Mutational analysis of a nanobody against a DUF4258 domain-containing protein

The target was a DUF4258 domain-containing protein from Gemmatimonadota.

Target sequence: MCRVWVPGKPPGHQAKARSCSNIERSAPAGSWIVERPGRDRRVVHVRVVDERRPGVVVRMRVYELRDGKLIREG

Starting nanobody, numbered sequentially along the chain: QVQLQESGGGLVQPGGSLRLSCAASGSFSSVFLSGWYRQAPGKQREPVAISINPDLIYYAEPVKGRFTISRDNAQNKVYLQMNSLKPEDTAVYYCWLYLLEDGGPSWGQGTQVTVSS

The predicted pose of the binder on its target:
């Protein structure tokens, strides 16, 4: 399951969680794509979408779920 | 199951500073998205600062450079340092917390910030 979060929108206007398949194609510029990978439930993956180009992922972050620590950048 | 308690609001003159605190308690897996929204009289609740700890932070344009969000994960607290306050910053400020596995966001009750000469 993936969730696209647009930080400039109110929480009631955020998209619901959905399948991660092709999710980048619907991700607005400046959004964060949040995923709990099935292969490792201890982490959260966040793909950062470019501020100007919808659907263009420019970096990835991996956080430890237990304490929120950033453990990997891509 | 998460309870949020804001503090630090009040009346301040233009140019002044306030620090808002939000203490989170209860049973939860981990804090993931955290932040502050505000609502001025007659307006809709709007985002102020939103963070994925430690390094992904959004600030609304009117507050960039003046407000700083921070978080103490060991104590489950979220802070908002507000500097160079302006009358247009007058609003009820709400702490907000989203736990990825726990079924949605939690809100605090709000704390009033009033900036007036």
């Amino acid at each position: 399951m993936c969730r696209v979060w647009v930080p400039g929108k109110p929480p009631g206007h955020q998209a619901k969680a959905r399948s991660c398949s092709n999710i980048e194609r619907s991700a607005p510029a400046g959004s964060w794509i949040v995923e709990r990978p099935g292969r490792d439930r201890r982490v959260v993956h966040v793909r950062v979408v470019d501020e100007r180009r919808p659907g263009v992922v420019v970096r990835m972050r991996v956080y430890e779920l237990r304490d929120g620590k950033l453990i990997r950048e891509g | 199951q998460v309870q949020l308690q804001e503090s630090g609001g009040g009346l301040v003159q233009p140019g002044g500073s306030l620090r808002l605190s939000c203490a989170a308690s209860g049973s939860f897996s981990s804090v993931f998205l955290s932040g502050w929204y505000r609502q001025a009289p007659g307006k809709q609740r709007e985002p102020v600062a939103i963070s994925i700890n430690p390094d992904l932070i959004y600030y609304a344009e009117p507050v960039k450079g003046r407000f700083t969000i921070s978080r103490d994960n060991a104590q489950n607290k979220v802070y908002l340092q507000m500097n160079s306050l302006k009358p247009e910053d007058t609003a009820v400020y709400y702490c907000w917390l989203y736990l990825l596995e726990d079924g949605g966001p939690s809100w605090g009750q709000g704390t009033q910030v009033t900036v007036s000469s």

All structures and effects on binding reported here were computed, not measured.

For L33I/I52L/D55E/L56I, the model indicated improved binding, and this variant became the working design. In CDR2, I56 kept the leucine's contacts with target V46 and V48 and added W32 and Y63. Fuller coverage of this hydrophobic patch may have outweighed the loss of the binder's D55 salt bridge to target R61 and of its F32 packing, although no single mutation could be credited.

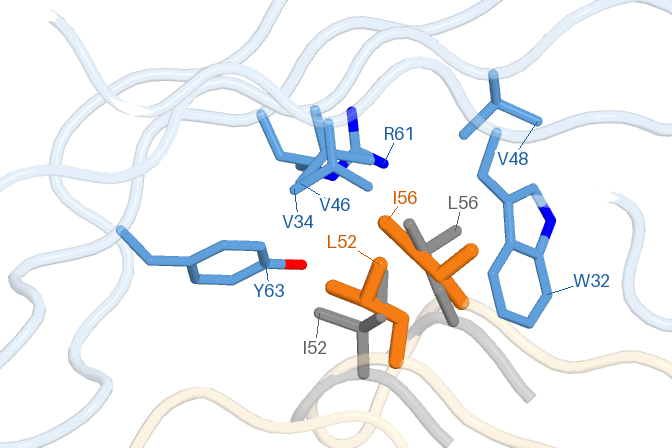
L56I and I52L near target W32, V46, V48 and Y63, with old side chains gray, new ones orange and target residues blue. In every panel, a dashed line is a polar contact in that particular model; some don't hold up in repeat predictions, and the text doesn't count them.

The I56E variant was predicted to lose much of the working design's affinity. Glutamate formed salt bridges with target R59 and R61 but gave up V46 and Y63. The charge pairs apparently could not repay the cost of placing a carboxylate on a nonpolar surface, and isoleucine was retained.

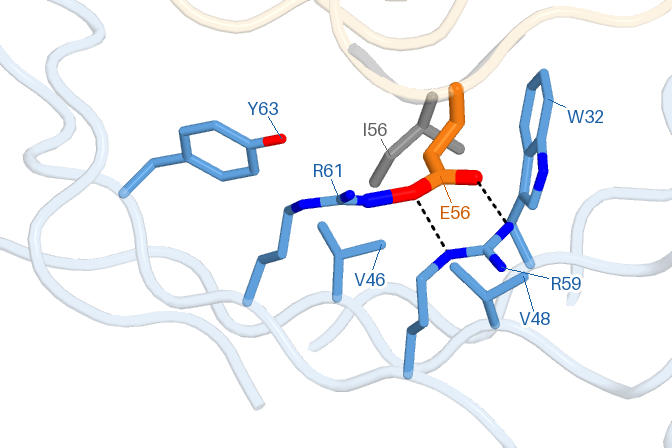
I56E among target W32, V48, R59 and R61.

When S30A/I33T/I57P/D102L was examined, the prediction was sharply reduced binding. Binder S30 had hydrogen-bonded to the target backbone at L65 and R66, and I33 had rested on target W5, while positions 57 and 102 made little contact. The variant could not be placed reliably on the target, leaving the cause unresolved, and it was discarded.

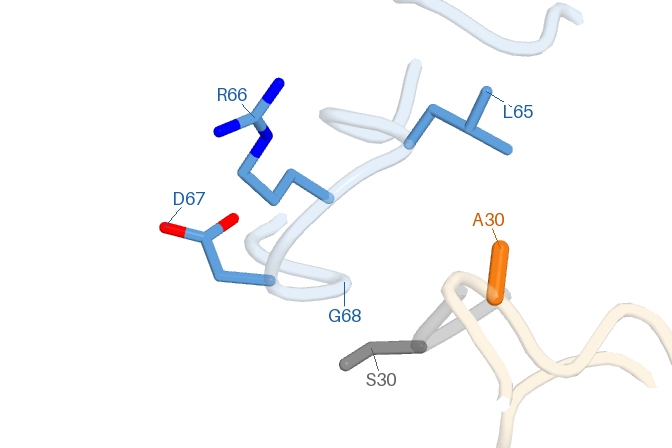
S30A, overlaid on the earlier pose, beside target L65 to G68.

Predicted binding after S29G/S30H/I57D/Y58F deteriorated greatly, and the working design stood. The two serines had engaged the target's L65 to D67 loop, and the tyrosine had lain against target P7, G8 and W32. No trustworthy complex emerged to show which mutation mattered.

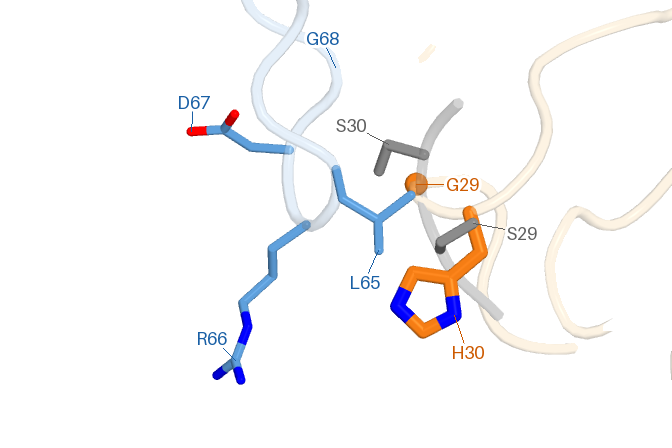
S30H and S29G, overlaid on the earlier pose, beside target L65 to G68.

Computation for I33V/I50L/S51V/P105F gave much weaker binding, and none of these mutations was kept. Binder V33 still met target W5, F105 still met target P11, and L50 added target W5 to its existing partners P7 and W32. Binder L100 left target V44, but such modest shifts did not explain so large a loss.

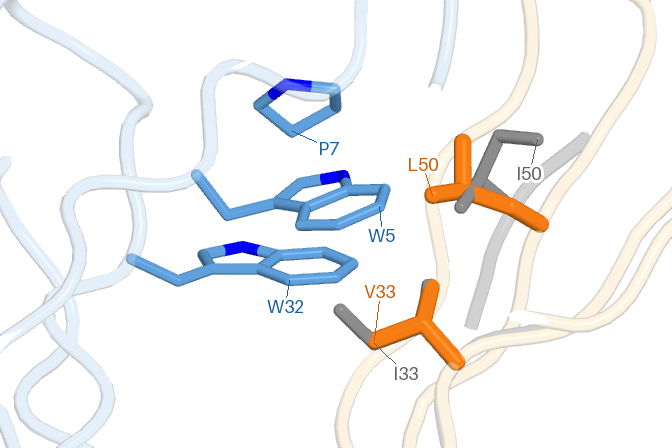
I50L and I33V near target W5, P7 and W32.

For N53L, the model indicated impaired binding. Leucine stayed against target Y63 and touched G68, but lost the asparagine's hydrogen bond to the G68 backbone. This suggested a preference for a polar side chain here, and asparagine remained.

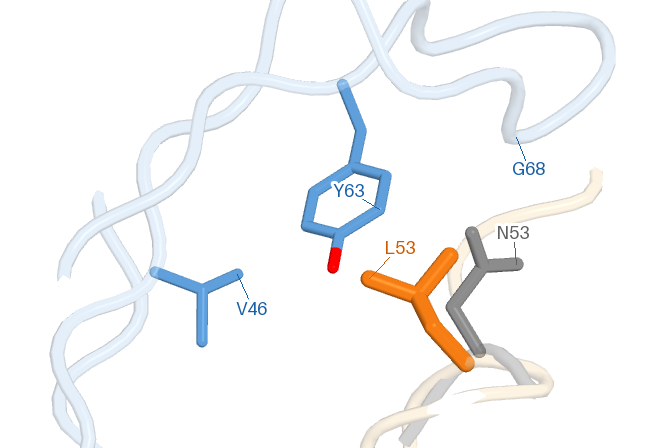
N53L near target V46, Y63 and G68.

The S30G variant was expected to keep roughly the affinity of the working design, and was not adopted. Glycine lost the serine's contact with target D67 but still hydrogen-bonded to L65 and R66. Both bonds now joined backbone to backbone, which probably made the side chain dispensable.

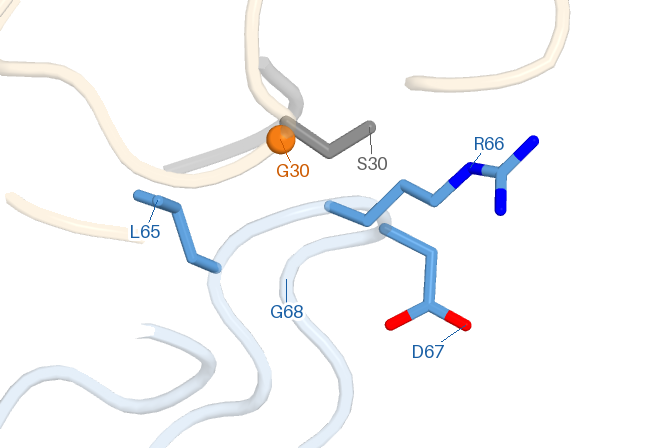
S30G beside target L65, R66 and D67.

On evaluation of V31L/P105L, the prediction was enhanced binding, and both mutations entered the working design. In CDR1, valine had touched target V44 and L65, and the longer leucine also reached Y63 and G68. In CDR3, L105 met target P11 as proline had, while binder L100 and E101 gained backbone hydrogen bonds to target R36. The added reach of L31 was a plausible cause, but it was not tested alone.

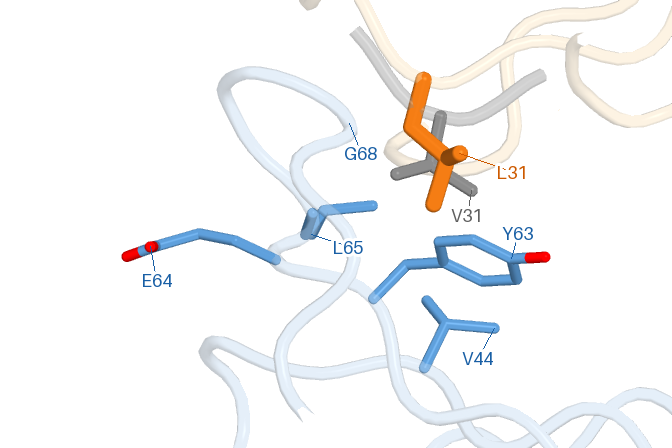
V31L among target V44, Y63, L65 and G68.

Modelled binding after E55I deteriorated severely. In the working design at this stage, E55 formed a salt bridge with target R61 and hydrogen bonds with Y63 and R59. Isoleucine merely leaned on R61. An acidic, hydrogen-bonding side chain seemed better suited to this arginine-bearing edge of the site, and glutamate was kept.

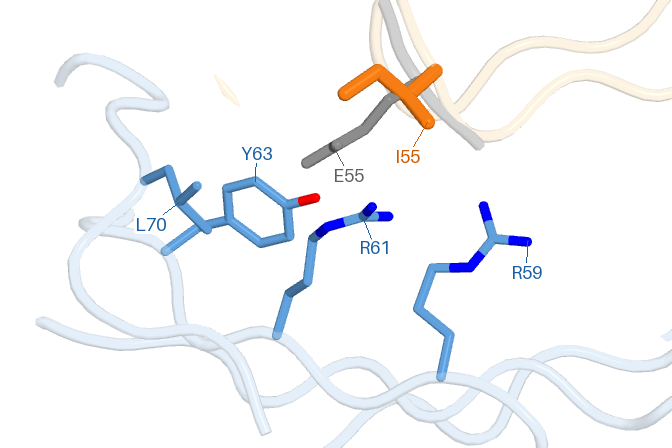
E55I near target R59, R61 and Y63.

The calculation for N53S gave tighter binding, and serine was carried forward. Asparagine had by then only rested against target Y63, whereas serine both touched it and hydrogen-bonded to it. Together with the leucine result, this pointed to a small polar side chain as the better fit.

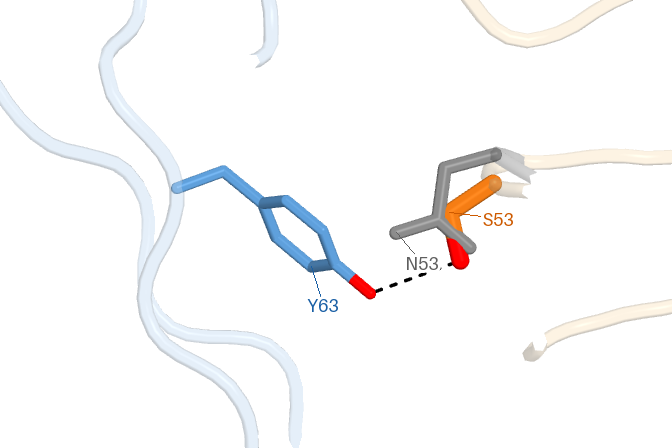
N53S beside target Y63.

For S29Y/I50W/E55W/L100I, the model indicated strongly impaired binding, and the variant was dropped. Binder Y29, W55 and I100 all found new packing partners, but W55 lacked the backbone hydrogen bond to target R59, and binder positions 50 and 58 both lost target W32. The bulky W50 may have disturbed packing around W32, though removing the acid at binder position 55 could also have been responsible.

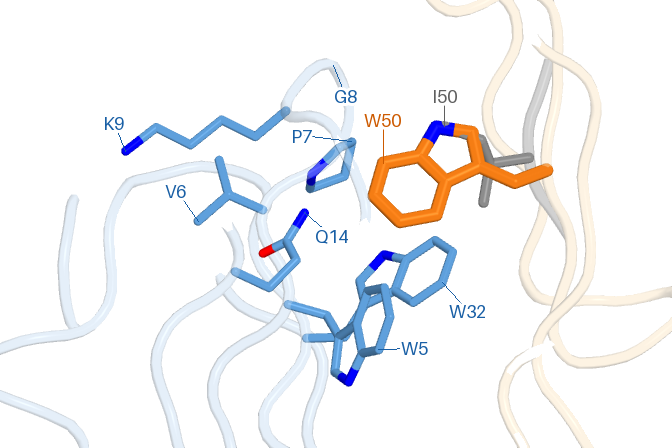
I50W near target P7, G8 and W32.

The S29P/I50F/Y58W/L100E variant was predicted to lose affinity and was set aside. The new aromatic residues preserved contact with target P7, G8 and W32. Binder E100 paired with target R3 but left V34, and the backbone hydrogen bonds from binder positions 100 and 101 to target R36 disappeared, as did the bond from position 29 to target R66. These losses may have outweighed the new salt bridge.

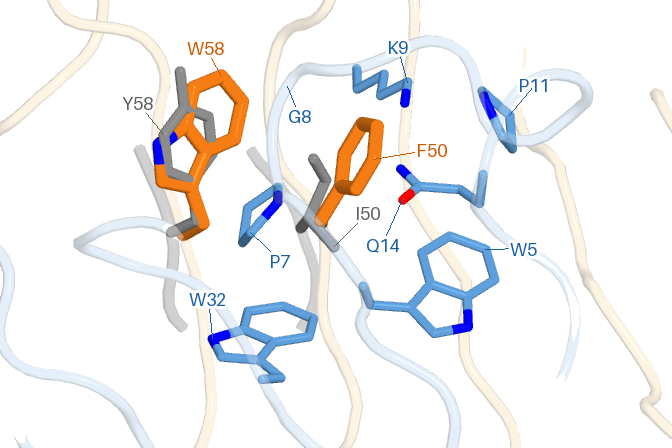
I50F and Y58W near target P7, G8, K9 and W32.

When S30E/L31Y/L52P/E101I was assessed, the prediction was greatly reduced binding, and the working design was unchanged. The two leucines had between them covered much of the target's hydrophobic surface, including W32, V44, V46 and Y63. Tyrosine might have crowded this surface and proline distorted CDR2, but there was no dependable bound structure to support either idea.

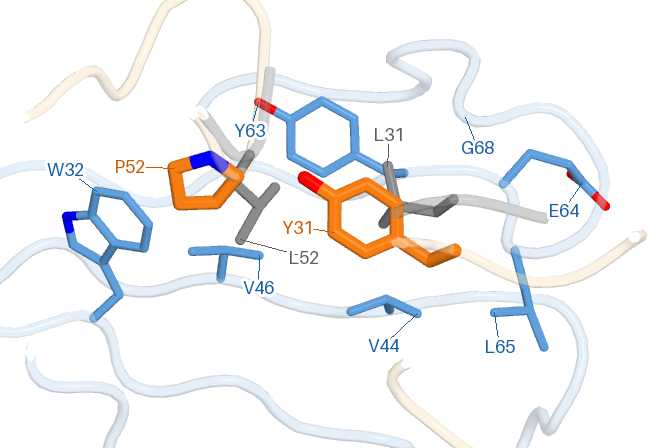
L31Y and L52P, overlaid on the earlier pose, near target W32, V44, V46 and Y63.

Predicted binding after L100K deteriorated drastically, so leucine stayed. It had contacted target V34 and made a backbone hydrogen bond to R36. The lysine variant's placement was uncertain, but a positive charge would plausibly be unwelcome beside a valine and an arginine.

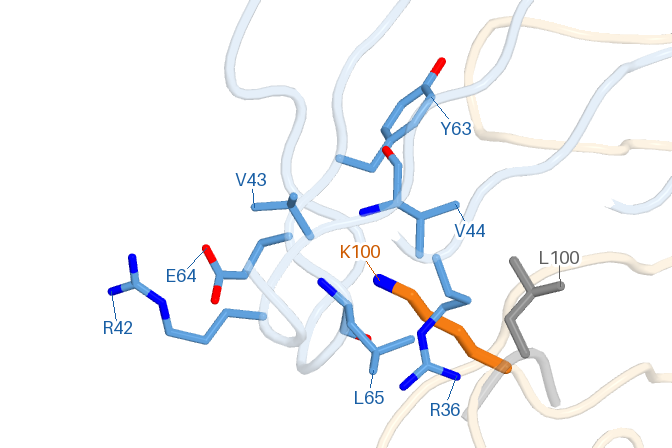
L100K, overlaid on the earlier pose, near target R36, V44 and L65.

Computation for S29R/I33L/Y58I/L100M gave far weaker binding, and the variant was rejected. The replaced residues had contacted target R66, W5, W32 and V34, respectively, so all three binding loops were altered at once. With no reliable model of the complex, the loss could not be traced to any one site.

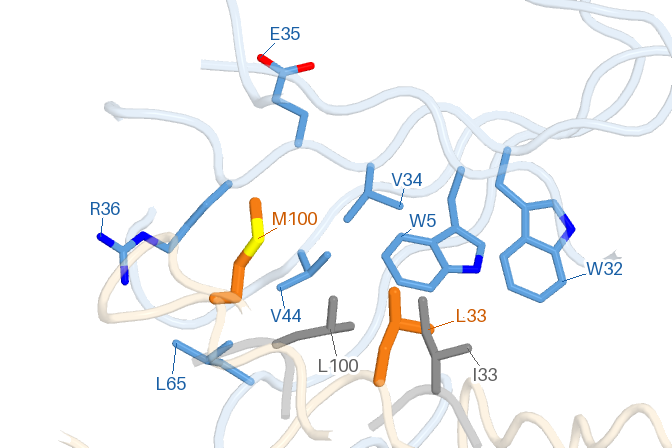
L100M and I33L near target W5, W32, V34 and R36.

For S30G, now made in the updated working design, the model indicated essentially unaltered binding. Glycine preserved the main-chain hydrogen bond to target R66, again suggesting that this position worked through its backbone. Serine was left in place.

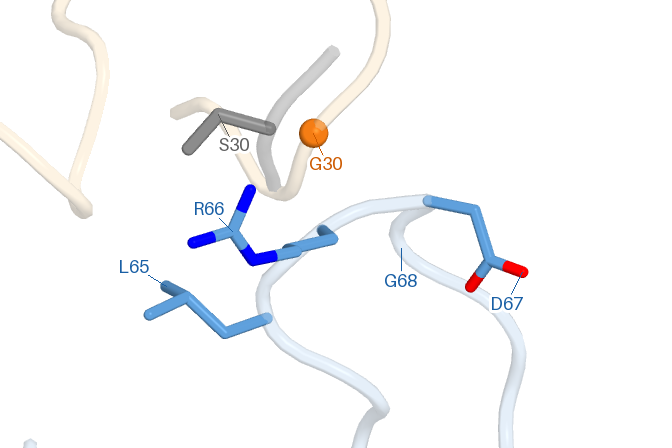
S30G beside target L65 to G68.

The S30Q/L52F/S53P/Y98F variant was expected to lose a great deal of affinity and was not taken forward. Binder F52 kept the leucine's partners, but F98 lacked the hydroxyl for bonding to target R3, and P53 bonded to target Y63 only through the backbone. Binder I56 also lost target V48 and Y63, and E55 its bond to target R59, suggesting that CDR2 had shifted.

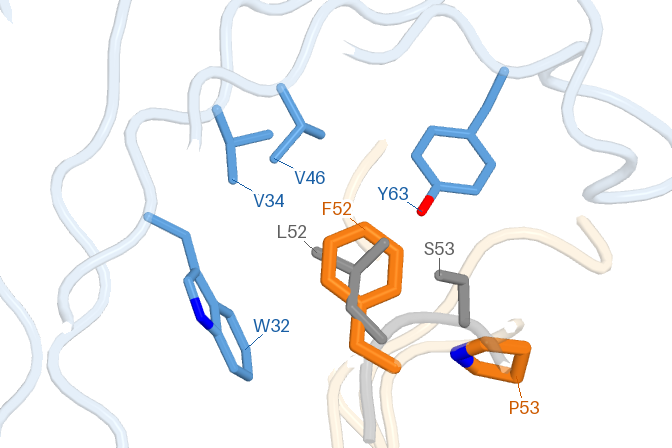
L52F and S53P near target W32, V46 and Y63.

The best design overall carried V31L/L33I/I52L/N53S/D55E/L56I/P105L. It was predicted to bind far better than the starting nanobody, with a confidently modelled interface.

Final sequence: QVQLQESGGGLVQPGGSLRLSCAASGSFSSLFISGWYRQAPGKQREPVAISLSPEIIYYAEPVKGRFTISRDNAQNKVYLQMNSLKPEDTAVYYCWLYLLEDGGLSWGQGTQVTVSS

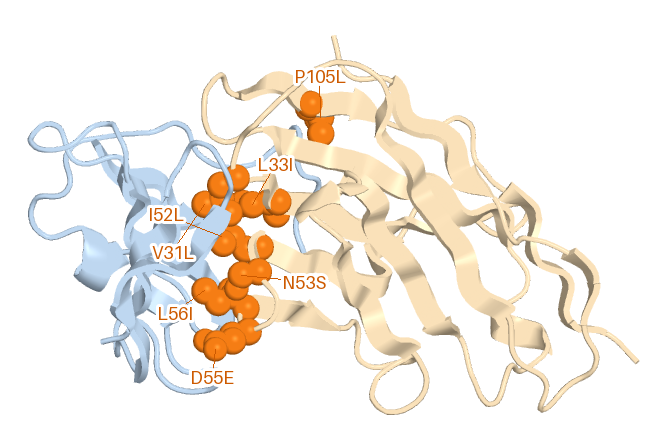
The final complex, with the target pale blue, the binder pale orange and side chains that differ from the start as orange spheres.

Overall, the predictions favored a binder that covered the target's hydrophobic strand surface (W32, V34, V44, V46, V48 and Y63) with medium-sized aliphatic side chains, here L31, I50, L52, I56 and L100. Binder I33, Y37, Y58, W96, Y98, L105 and W107 supplied aliphatic and aromatic packing against target W5 and the adjoining proline-rich loop, although their separate contributions were not isolated. Beside target Y63 and R61, the preferred binder residues were a small hydrogen-bonding one at 53 and an acidic one at 55, while position 30 accepted serine or glycine.

The predictions disfavored an acid at binder position 56, even when it formed salt bridges, as well as lysine at 100 and aliphatic replacements at 53 or 55. Aromatic residues at 50 and new prolines in CDR2 occurred only in poorer variants, but always alongside other mutations, so the case for avoiding them was less certain.